The target was an SRPBCC domain-containing protein from Microcella, possibly a single domain of it, with the sequence: MTVHAHELVMTLDRRIEASPADVFADWTVPTRLQWYLNPSHASSATVPITVDLTVGGAWCVPMVIDSDTAYMTGGVYREIVPGRLLRFAWGARPGWPDPSEEREGLVTLNDDDGATALHFALTWISRAGDDTSIWPQCVAGWTDTIDRLVARYES

The starting design was a 64-residue minibinder with the sequence: MELTEEQAELAAKASEFIFGGAKDPKDIKELYRLLMKAVLGTITEEEWEELRRLIEKVERKRRQ

In silico complex, binder last:
């Protein structure tokens, strides 16, 4: 019997009180990506966040949990429309992002009376043998992370 | 602590290779090990040199 792939999808819509150009920079300029870091983890690593903003380029965020534990998260861009859209393969598990851990993120940014209507989607096409029990943590983690981005602009 | 310019470049290359630039699983695993030591600040000067040699090896493999 053949086990078929399953599609898992989350979506999130948020209004951000900044222009689409500013929000796009928050996703793509390394010194502006602090919102992505989990505030419950130890302070920033000595290795900087890097972004190679081209299709096939990587964005890489070192995450420090404590003095003995770190992991790398990030992804590889699949589609870029400046100021409007980012599509990327995403990985975040400790160890190495193998193909079975890869998920696709999609960010779209639309002007909303000078602010940004952000749409985020995360898709995981799981394969036979994949352990999808981690999916709720992925959903919760991205929800918290996106809400930190929104919070940057709340006064 | 702060990285030298060269150390920052090595760490950046290692990061990119882990996310798709390197193809050999053994190289990816060793890049990841050394990069995490850099991230944690526990990497030694000898290990920085080991990382440089590994990056050069991966670059040669990619050109082939």
């Amino acid at each position: 019997m053949t086990v078929h792939a399953h599609e898992l999808v989350m979506t999130l819509d948020r209004r951000i009180e900044a222009s689409p150009a500013d929000v796009f920079a928050d996703w793509t300029v390394p010194t502006r990506l602090q919102w992505y870091l989990n505030p419950s983890h130890a302070s920033s690593a000595t290795v900087p966040i890097t972004v190679d903003l081209t299709v096939g380029g990587a964005w890489c965020v070192p995450m420090v949990i404590d003095s003995d534990t770190a992991y790398m998260t990030g992804g590889v861009y699949r589609e870029i429309v400046p100021g409007r859209l980012l599509r990327f393969a995403w990985g975040a598990r400790p160890g190495w992002p193998d193909p079975s851990e890869e998920r696709e993120g999609l960010v779209t940014l639309n002007d909303d009376d000078g602010a940004t209507a952000l749409h985020f989607a995360l898709t995981w096409i799981s394969r036979a043998g994949d352990d999808t029990s981690i999916w709720p943590q992925c959903v919760a983690g991205w929800t918290d992370t996106i809400d930190r981005l929104v919070a940057r602009y709340e006064s | 602590m702060e990285l030298t310019e060269e150390q920052a470049e090595l760490a950046a290359k290692a990061s990119e290779f882990i996310f798709g630039g390197a193809k050999d699983p053994k190289d990816i695993k060793e890049l990841y090990r050394l990069l995490m030591k850099a991230v944690l600040g526990t990497i030694t000067e000898e290990e920085w040199e080991e990382l440089r040699r590994l990056i050069e090896k991966v670059e040669r493999k990619r050109r082939q």

The site lay across the target's strands, including A58, C60, P62, A70 and M72, and extended to loops carrying T46, V47, W96 and P97. The binder's first helix brought A11, S15 and E16 to this surface, and the following loop contributed F19. Its second helix added I28, Y32, L35, M36, A38, V39 and L40.

Each trial mutated the best design so far, called the reference, and was compared with it. All structures and effects on binding described here were computed predictions, and none was measured in a laboratory.

## Trial 1: E16D

Binder E16, in the first helix, lay near target D52, another negatively charged residue. Shortening it with E16D left predicted binding essentially unchanged. The aspartate remained close to D52, so any repulsion probably persisted. The starting design stayed the reference.

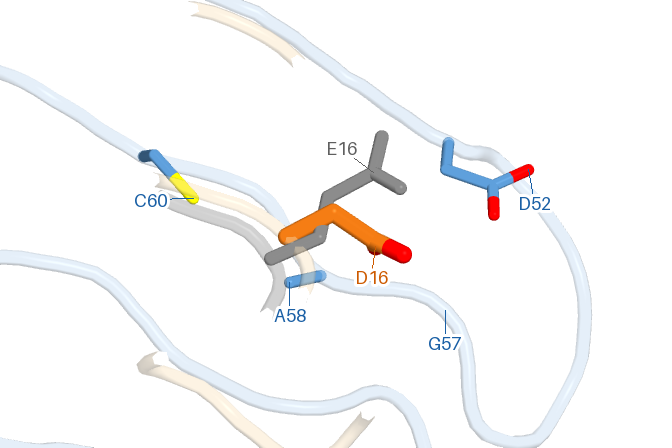
E16D near target D52, G57, A58 and C60, with the old side chain in gray, the new one in orange and target residues in blue. Each close-up shows one of several predicted models, with close polar atoms joined by dashes; the text follows the consensus of the predictions, so the two can differ.

## Trial 2: E16V and I28M

E16V removed the charge beside target D52, while I28M replaced a second-helix residue that rested on target W96. The pair was predicted to bind about as well as the reference and was not kept. V16 only grazed target A58 and C60, and M28 made no lasting contact. Either charge removal offered little, or losing the W96 contact offset it.

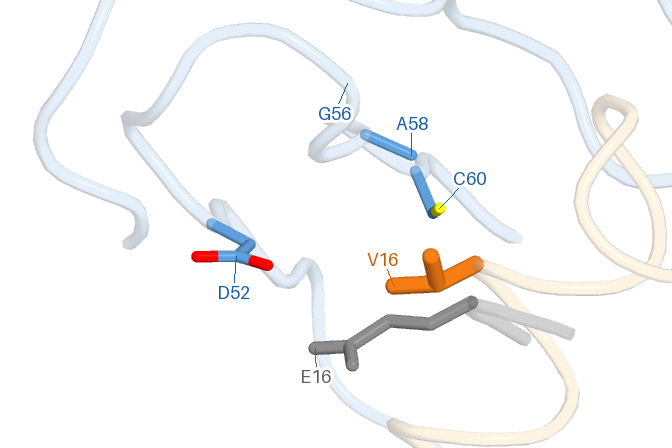
E16V beside target D52, G56, A58 and C60.

## Trial 3: G20A

G20A added a methyl group to a binder loop residue that had no consistent contact with the target. This design was predicted to bind far better and became the reference. A20 lightly touched target G56, A58 and V76. Such modest contacts hardly explained so large a gain; alanine, being less flexible than glycine, may also have steadied the loop.

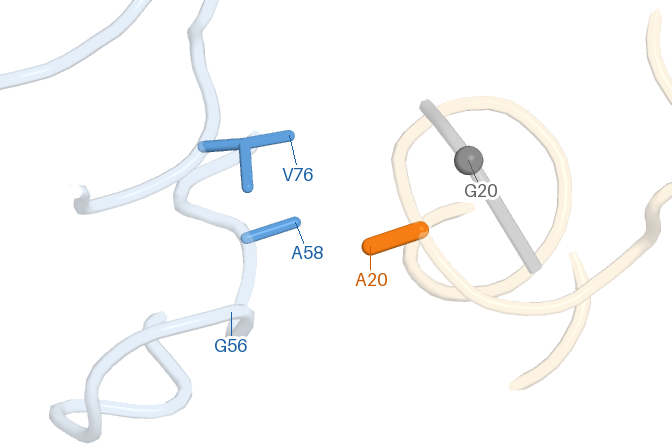
G20A with target G56, A58 and V76.

## Trial 4: F19H

F19H altered the neighbouring loop residue, whose ring lay against target A58, C60, M72 through G75, W96 and P97. Predicted binding was worse, and F19 was retained. Histidine kept target A58, C60 and M72 and reached V76 and A92, but lost the rest. Its more polar ring probably suited this largely nonpolar patch less well, despite new contacts from binder I28 and Y32.

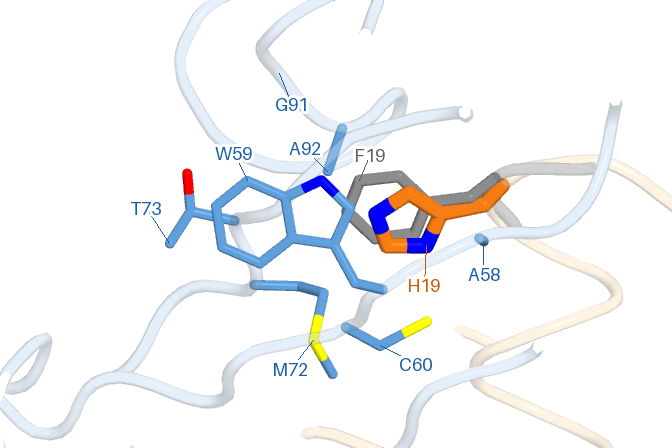
F19H among target residues including A58, C60, M72 and A92.

## Trial 5: A11E and F19M

A11E put a charge on a first-helix residue touching target V47, and F19M exchanged the ring lying on target A58, C60, M72 and W96 for a flexible chain. The result was predicted to bind far worse and was discarded. The binder could not be placed reliably, so no new contacts could be read. A carboxylate against V47 was plausibly costly, but the two effects could not be separated.

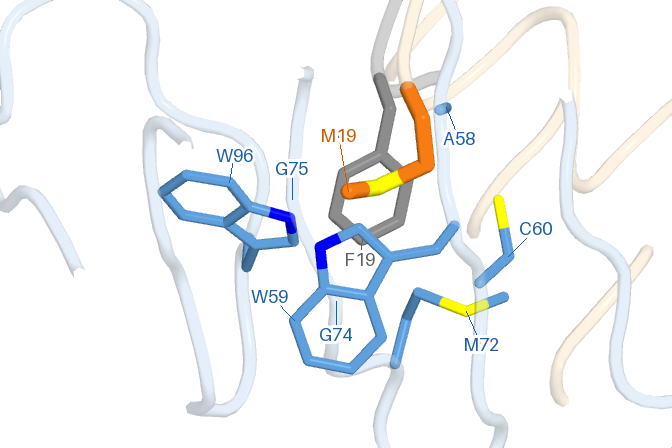
F19M with target residues including A58, C60, M72 and W96.

## Trial 6: E16Q, L54V and I55V

E16Q turned the acid near target D52 into a neutral amide, while L54V and I55V shortened two third-helix residues with no stable target contact. Together they were predicted to bind better, and all three entered the reference.

Q16 hydrogen-bonded to target T50 and to the backbone of A58, against which it also rested. Neither valine engaged the target, making glutamine the likeliest contributor, although it was not tested alone. Since the earlier design with V16 had gained nothing, the hydrogen bonds may have mattered more than neutrality.

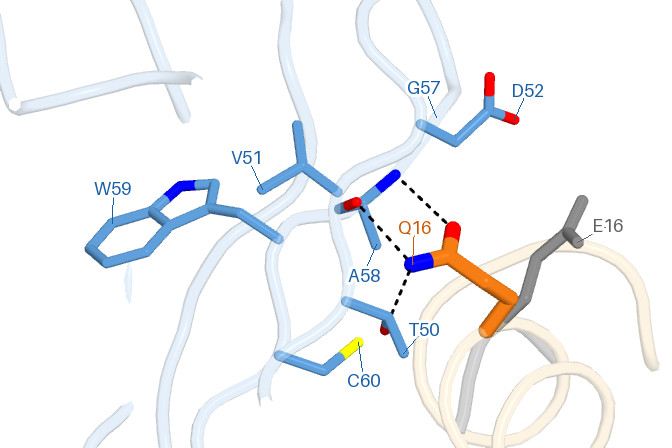
E16Q beside target residues including T50, D52 and A58.

## Trial 7: A12L and V39Q

A12L enlarged a first-helix residue that skimmed target T50. V39Q replaced a second-helix valine that sat among target S44, V47, P62 and A70 and hydrogen-bonded through its backbone to S44. The combination was predicted to bind worse and was dropped.

L12 met target P48 and T50. Q39 reached target V64 and bonded to the backbone of V47, but lost S44. A long polar chain may have fitted the valine's mostly nonpolar niche poorly, though the leucine could also have contributed.

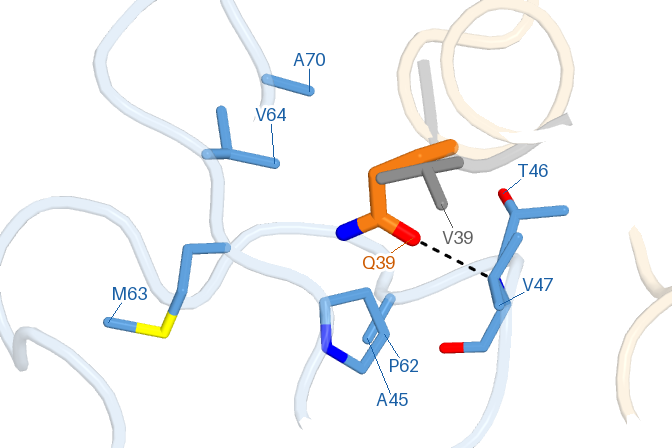
V39Q among target residues including V47, P62, V64 and A70.

## Trial 8: S15R and Q16R

S15R and Q16R placed adjacent arginines in the first helix, where serine had touched target C60 and glutamine had bonded to target T50 and A58. Far worse binding was predicted, and the reference stood. No dependable bound arrangement emerged. Two bulky cations may have crowded the strands, outweighing any attraction to target D52.

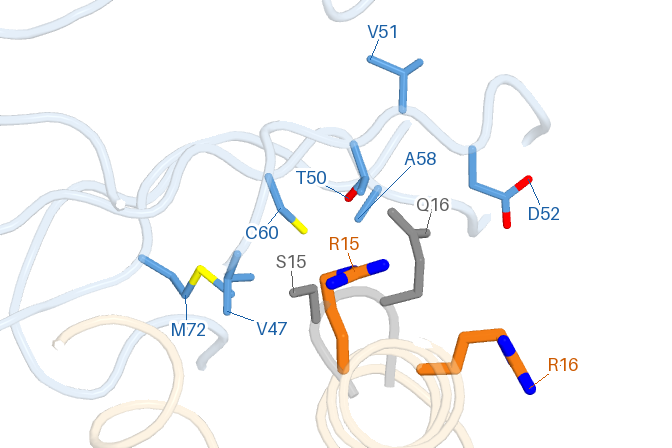
S15R and Q16R near target residues including T50, D52, A58 and C60.

## Trial 9: M1L, Q16E and A38I

M1L changed the binder's first residue, which brushed target T46. Q16E replaced the amide bonded to target T50 and A58, and A38I enlarged a second-helix residue whose backbone bonded to T46. This variant was predicted to bind far worse and was set aside.

L1 behaved like the methionine, and I38 kept its backbone bond while adding contact with target V47. E16 lost the glutamine's hydrogen bonds and again faced target D52, the most evident liability, though not an isolated one.

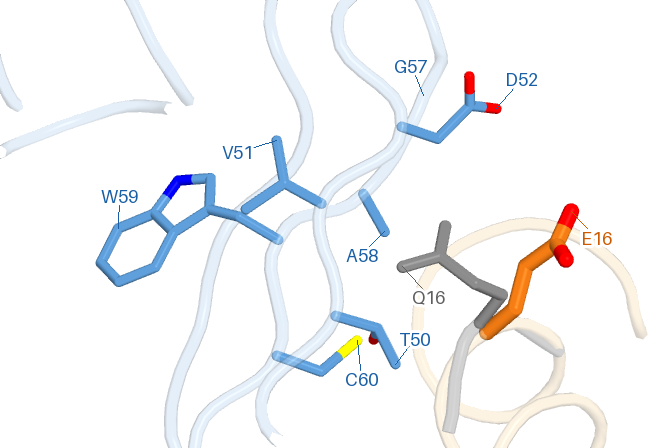
Q16E with target residues including T50, D52 and A58.

## Trial 10: A12V, S15G and A38L

A12V, S15G and A38L altered three small binder residues, which respectively grazed target T50, rested on C60 and bonded to T46. The prediction was for worse binding, so none was kept.

V12 sat more firmly on target T50, and L38 added target V47. However, G15 scarcely reached target C60, and binder A11 lost its contact with V47. Glycine may have loosened the first helix, or leucine may have displaced A11.

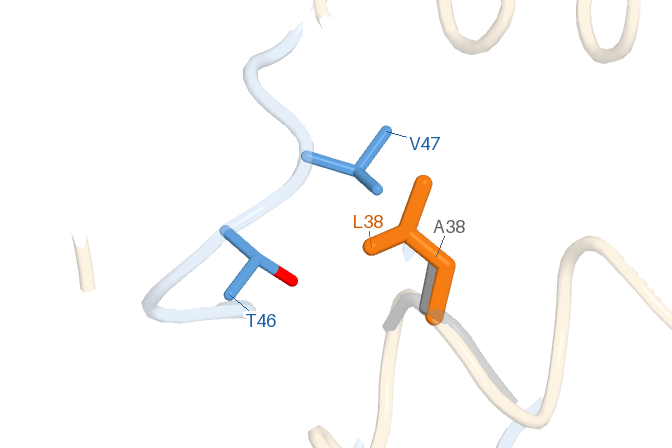
A38L beside target T46 and V47.

## Trial 11: A12Y and F19P

A12Y introduced an aromatic ring where alanine had skimmed target T50. F19P removed one from the loop, where it had touched target A58, C60, M72, T73, G74 and W96. The design was predicted to bind better, and both mutations were carried forward.

Y12 lay against target T50, and P19 against A58 and W96. Binder S15 gained a hydrogen bond to target T50, binder I18 reached target P97, and binder L40 reached target V64, while binder Y32 and L35 lost target P94 and M72, respectively. Proline may have stiffened the loop and reseated the binder in a way histidine and methionine could not, but its share could not be distinguished from tyrosine's.

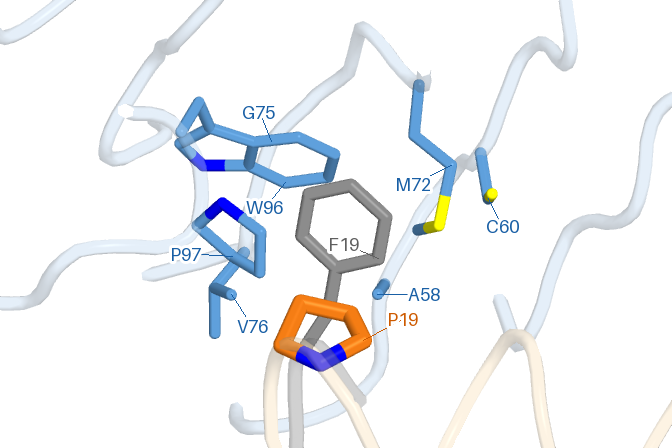
F19P among target residues including A58, M72, W96 and P97.

## Trial 12: S15F and V39I

S15F replaced the serine that bonded to target T50 and touched C60, and V39I extended the valine among target S44, V47, P62 and A70. Binding was predicted to be worse, leaving the reference in place.

I39 preserved the valine's contacts, and F15 spread across target V47, T50, C60, P62 and M72. Yet the hydrogen bonds to T50 from binder positions 15 and 16 both disappeared, and binder L35 left target V47. The ring probably gained its contacts at its neighbours' expense, although isoleucine could not be ruled out as a cause.

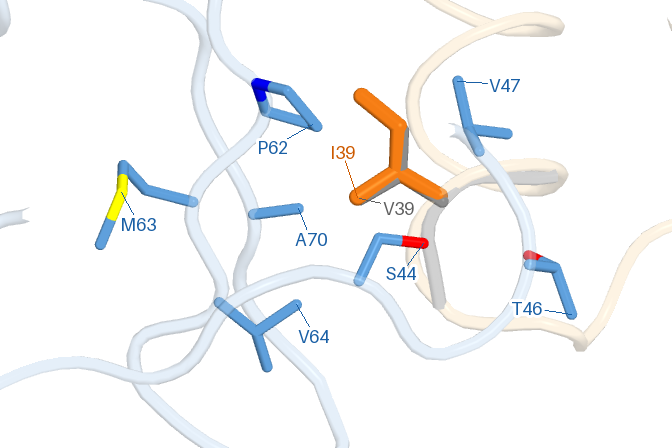
V39I with target residues including S44, V47, P62 and A70.

## Trial 13: Q16E and V39L

Q16E restored the acid where glutamine bonded to target T50 and A58 and touched D52. V39L reshaped the side chain beside target S44, V47, P62 and A70. The pair was predicted to bind far worse and was not adopted. The modelled complex was too uncertain to assign contacts. Renewed repulsion and lost hydrogen bonds at position 16 would fit trial 9, but leucine may have added to the cost.

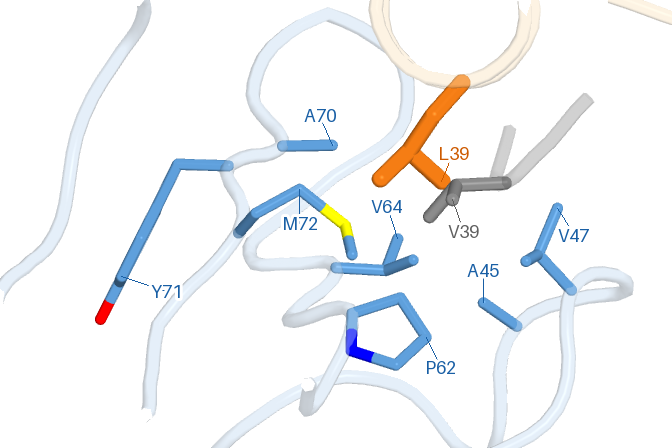
V39L near target residues including V47, P62, V64 and A70.

## Trial 14: V39T

V39T swapped one methyl group for a hydroxyl in the same niche, formed by target S44, V47, P62 and A70. This alone made predicted binding worse, and valine was retained. T39 kept only P62 and A70, losing the backbone bond to S44, and binder L40 parted from target V64. As threonine and valine are similar in shape, polarity was the likely cause.

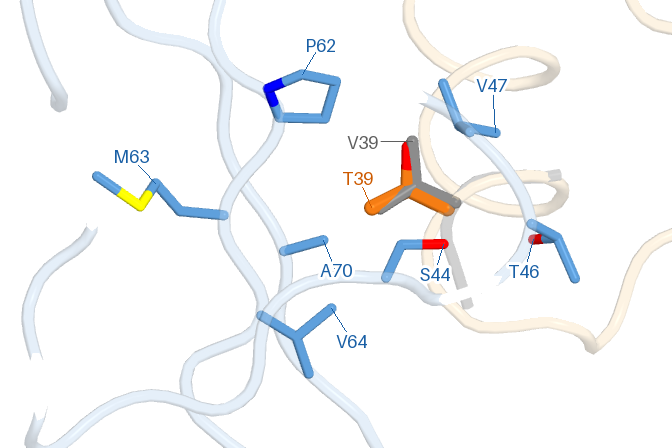
V39T among target residues including S44, V47, P62 and A70.

## Trial 15: S15R

S15R, now on its own, replaced the serine contacting target T50 and C60. The design was predicted to bind far worse and was rejected. Arginine stretched over target V47, T50, C60 and M72 and bonded to the backbone of P48. Both hydrogen bonds to T50 were lost, however, and binder A11 and I18 left target V47 and P97, respectively. As with phenylalanine, bulk here appeared to disturb the seating of the first helix.

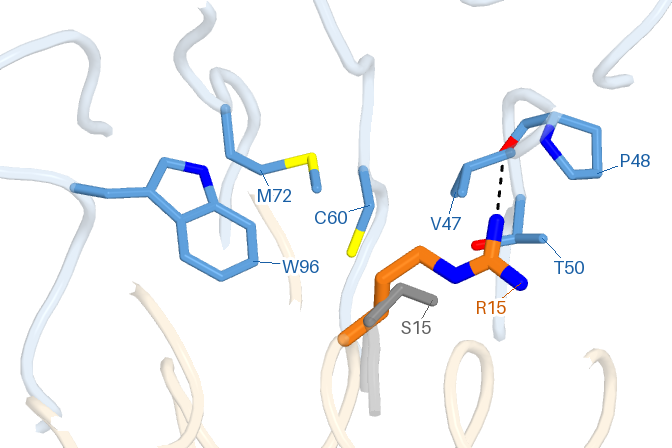
S15R with target V47, P48, T50, C60, M72 and W96.

## Trial 16: A20M, L35H and M36G

A20M lengthened the loop residue resting on target V76. In the second helix, L35H changed a residue touching target V47, and M36G removed a side chain covering target A70, Y71 and M72. Predicted binding was far worse, and the reference was unchanged.

All three new residues made only glancing contacts. Binder S15 and Q16 also lost their bonds to target T50, and binder I18 lost target P97. Weaker nonpolar packing may have unsettled the whole interface, but no single mutation could be blamed.

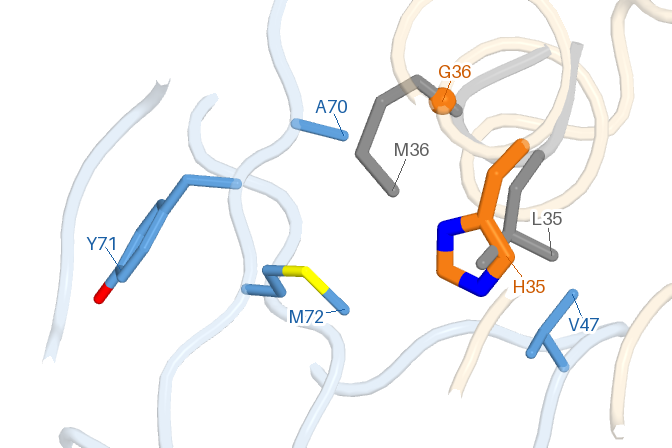
M36G and L35H beside target V47, A70, Y71 and M72.

## The final design and the target's preferences

The best design came from trial 11 and was predicted to bind far better than the start, with a confidently modelled interface. It carried A12Y, E16Q, F19P, G20A, L54V and I55V, giving the sequence: MELTEEQAELAYKASQFIPAGAKDPKDIKELYRLLMKAVLGTITEEEWEELRRVVEKVERKRRQ

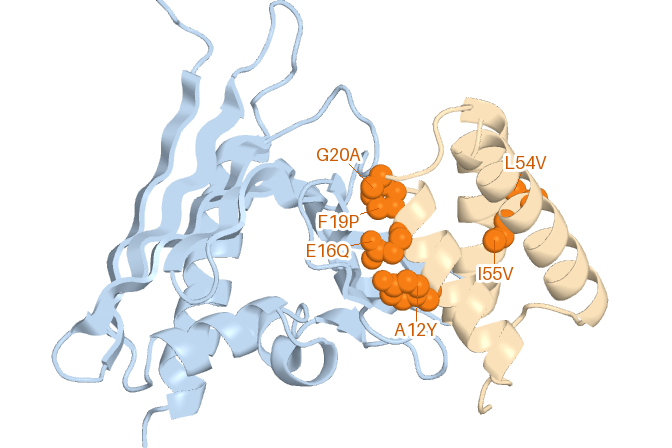
The final complex, with the target in pale blue, the binder in pale orange and side chains that differ from the start as orange spheres.

In the binder's first helix, the predictions favored a small serine at position 15 and a neutral glutamine at 16, both hydrogen-bonded to target T50. In the loop, alanine at 20, against target V76, gave the clearest single gain, while proline at 19 was favored in combination with tyrosine at 12. The second helix appeared to need nonpolar side chains: valine at 39 beside target V47, P62 and A70 and, on less direct evidence, leucine at 35 and methionine at 36.

The predictions disfavored arginine at binder position 15, histidine at 19 and threonine at 39, each tested alone. Combined mutations also cautioned against phenylalanine or glycine at 15, a return to acid at 16, and larger residues at 38 or 39. Overall, they favored side chains that preserved the hydrogen bonds to target T50 and the nonpolar contacts around target V47 over those that simply touched more of the target.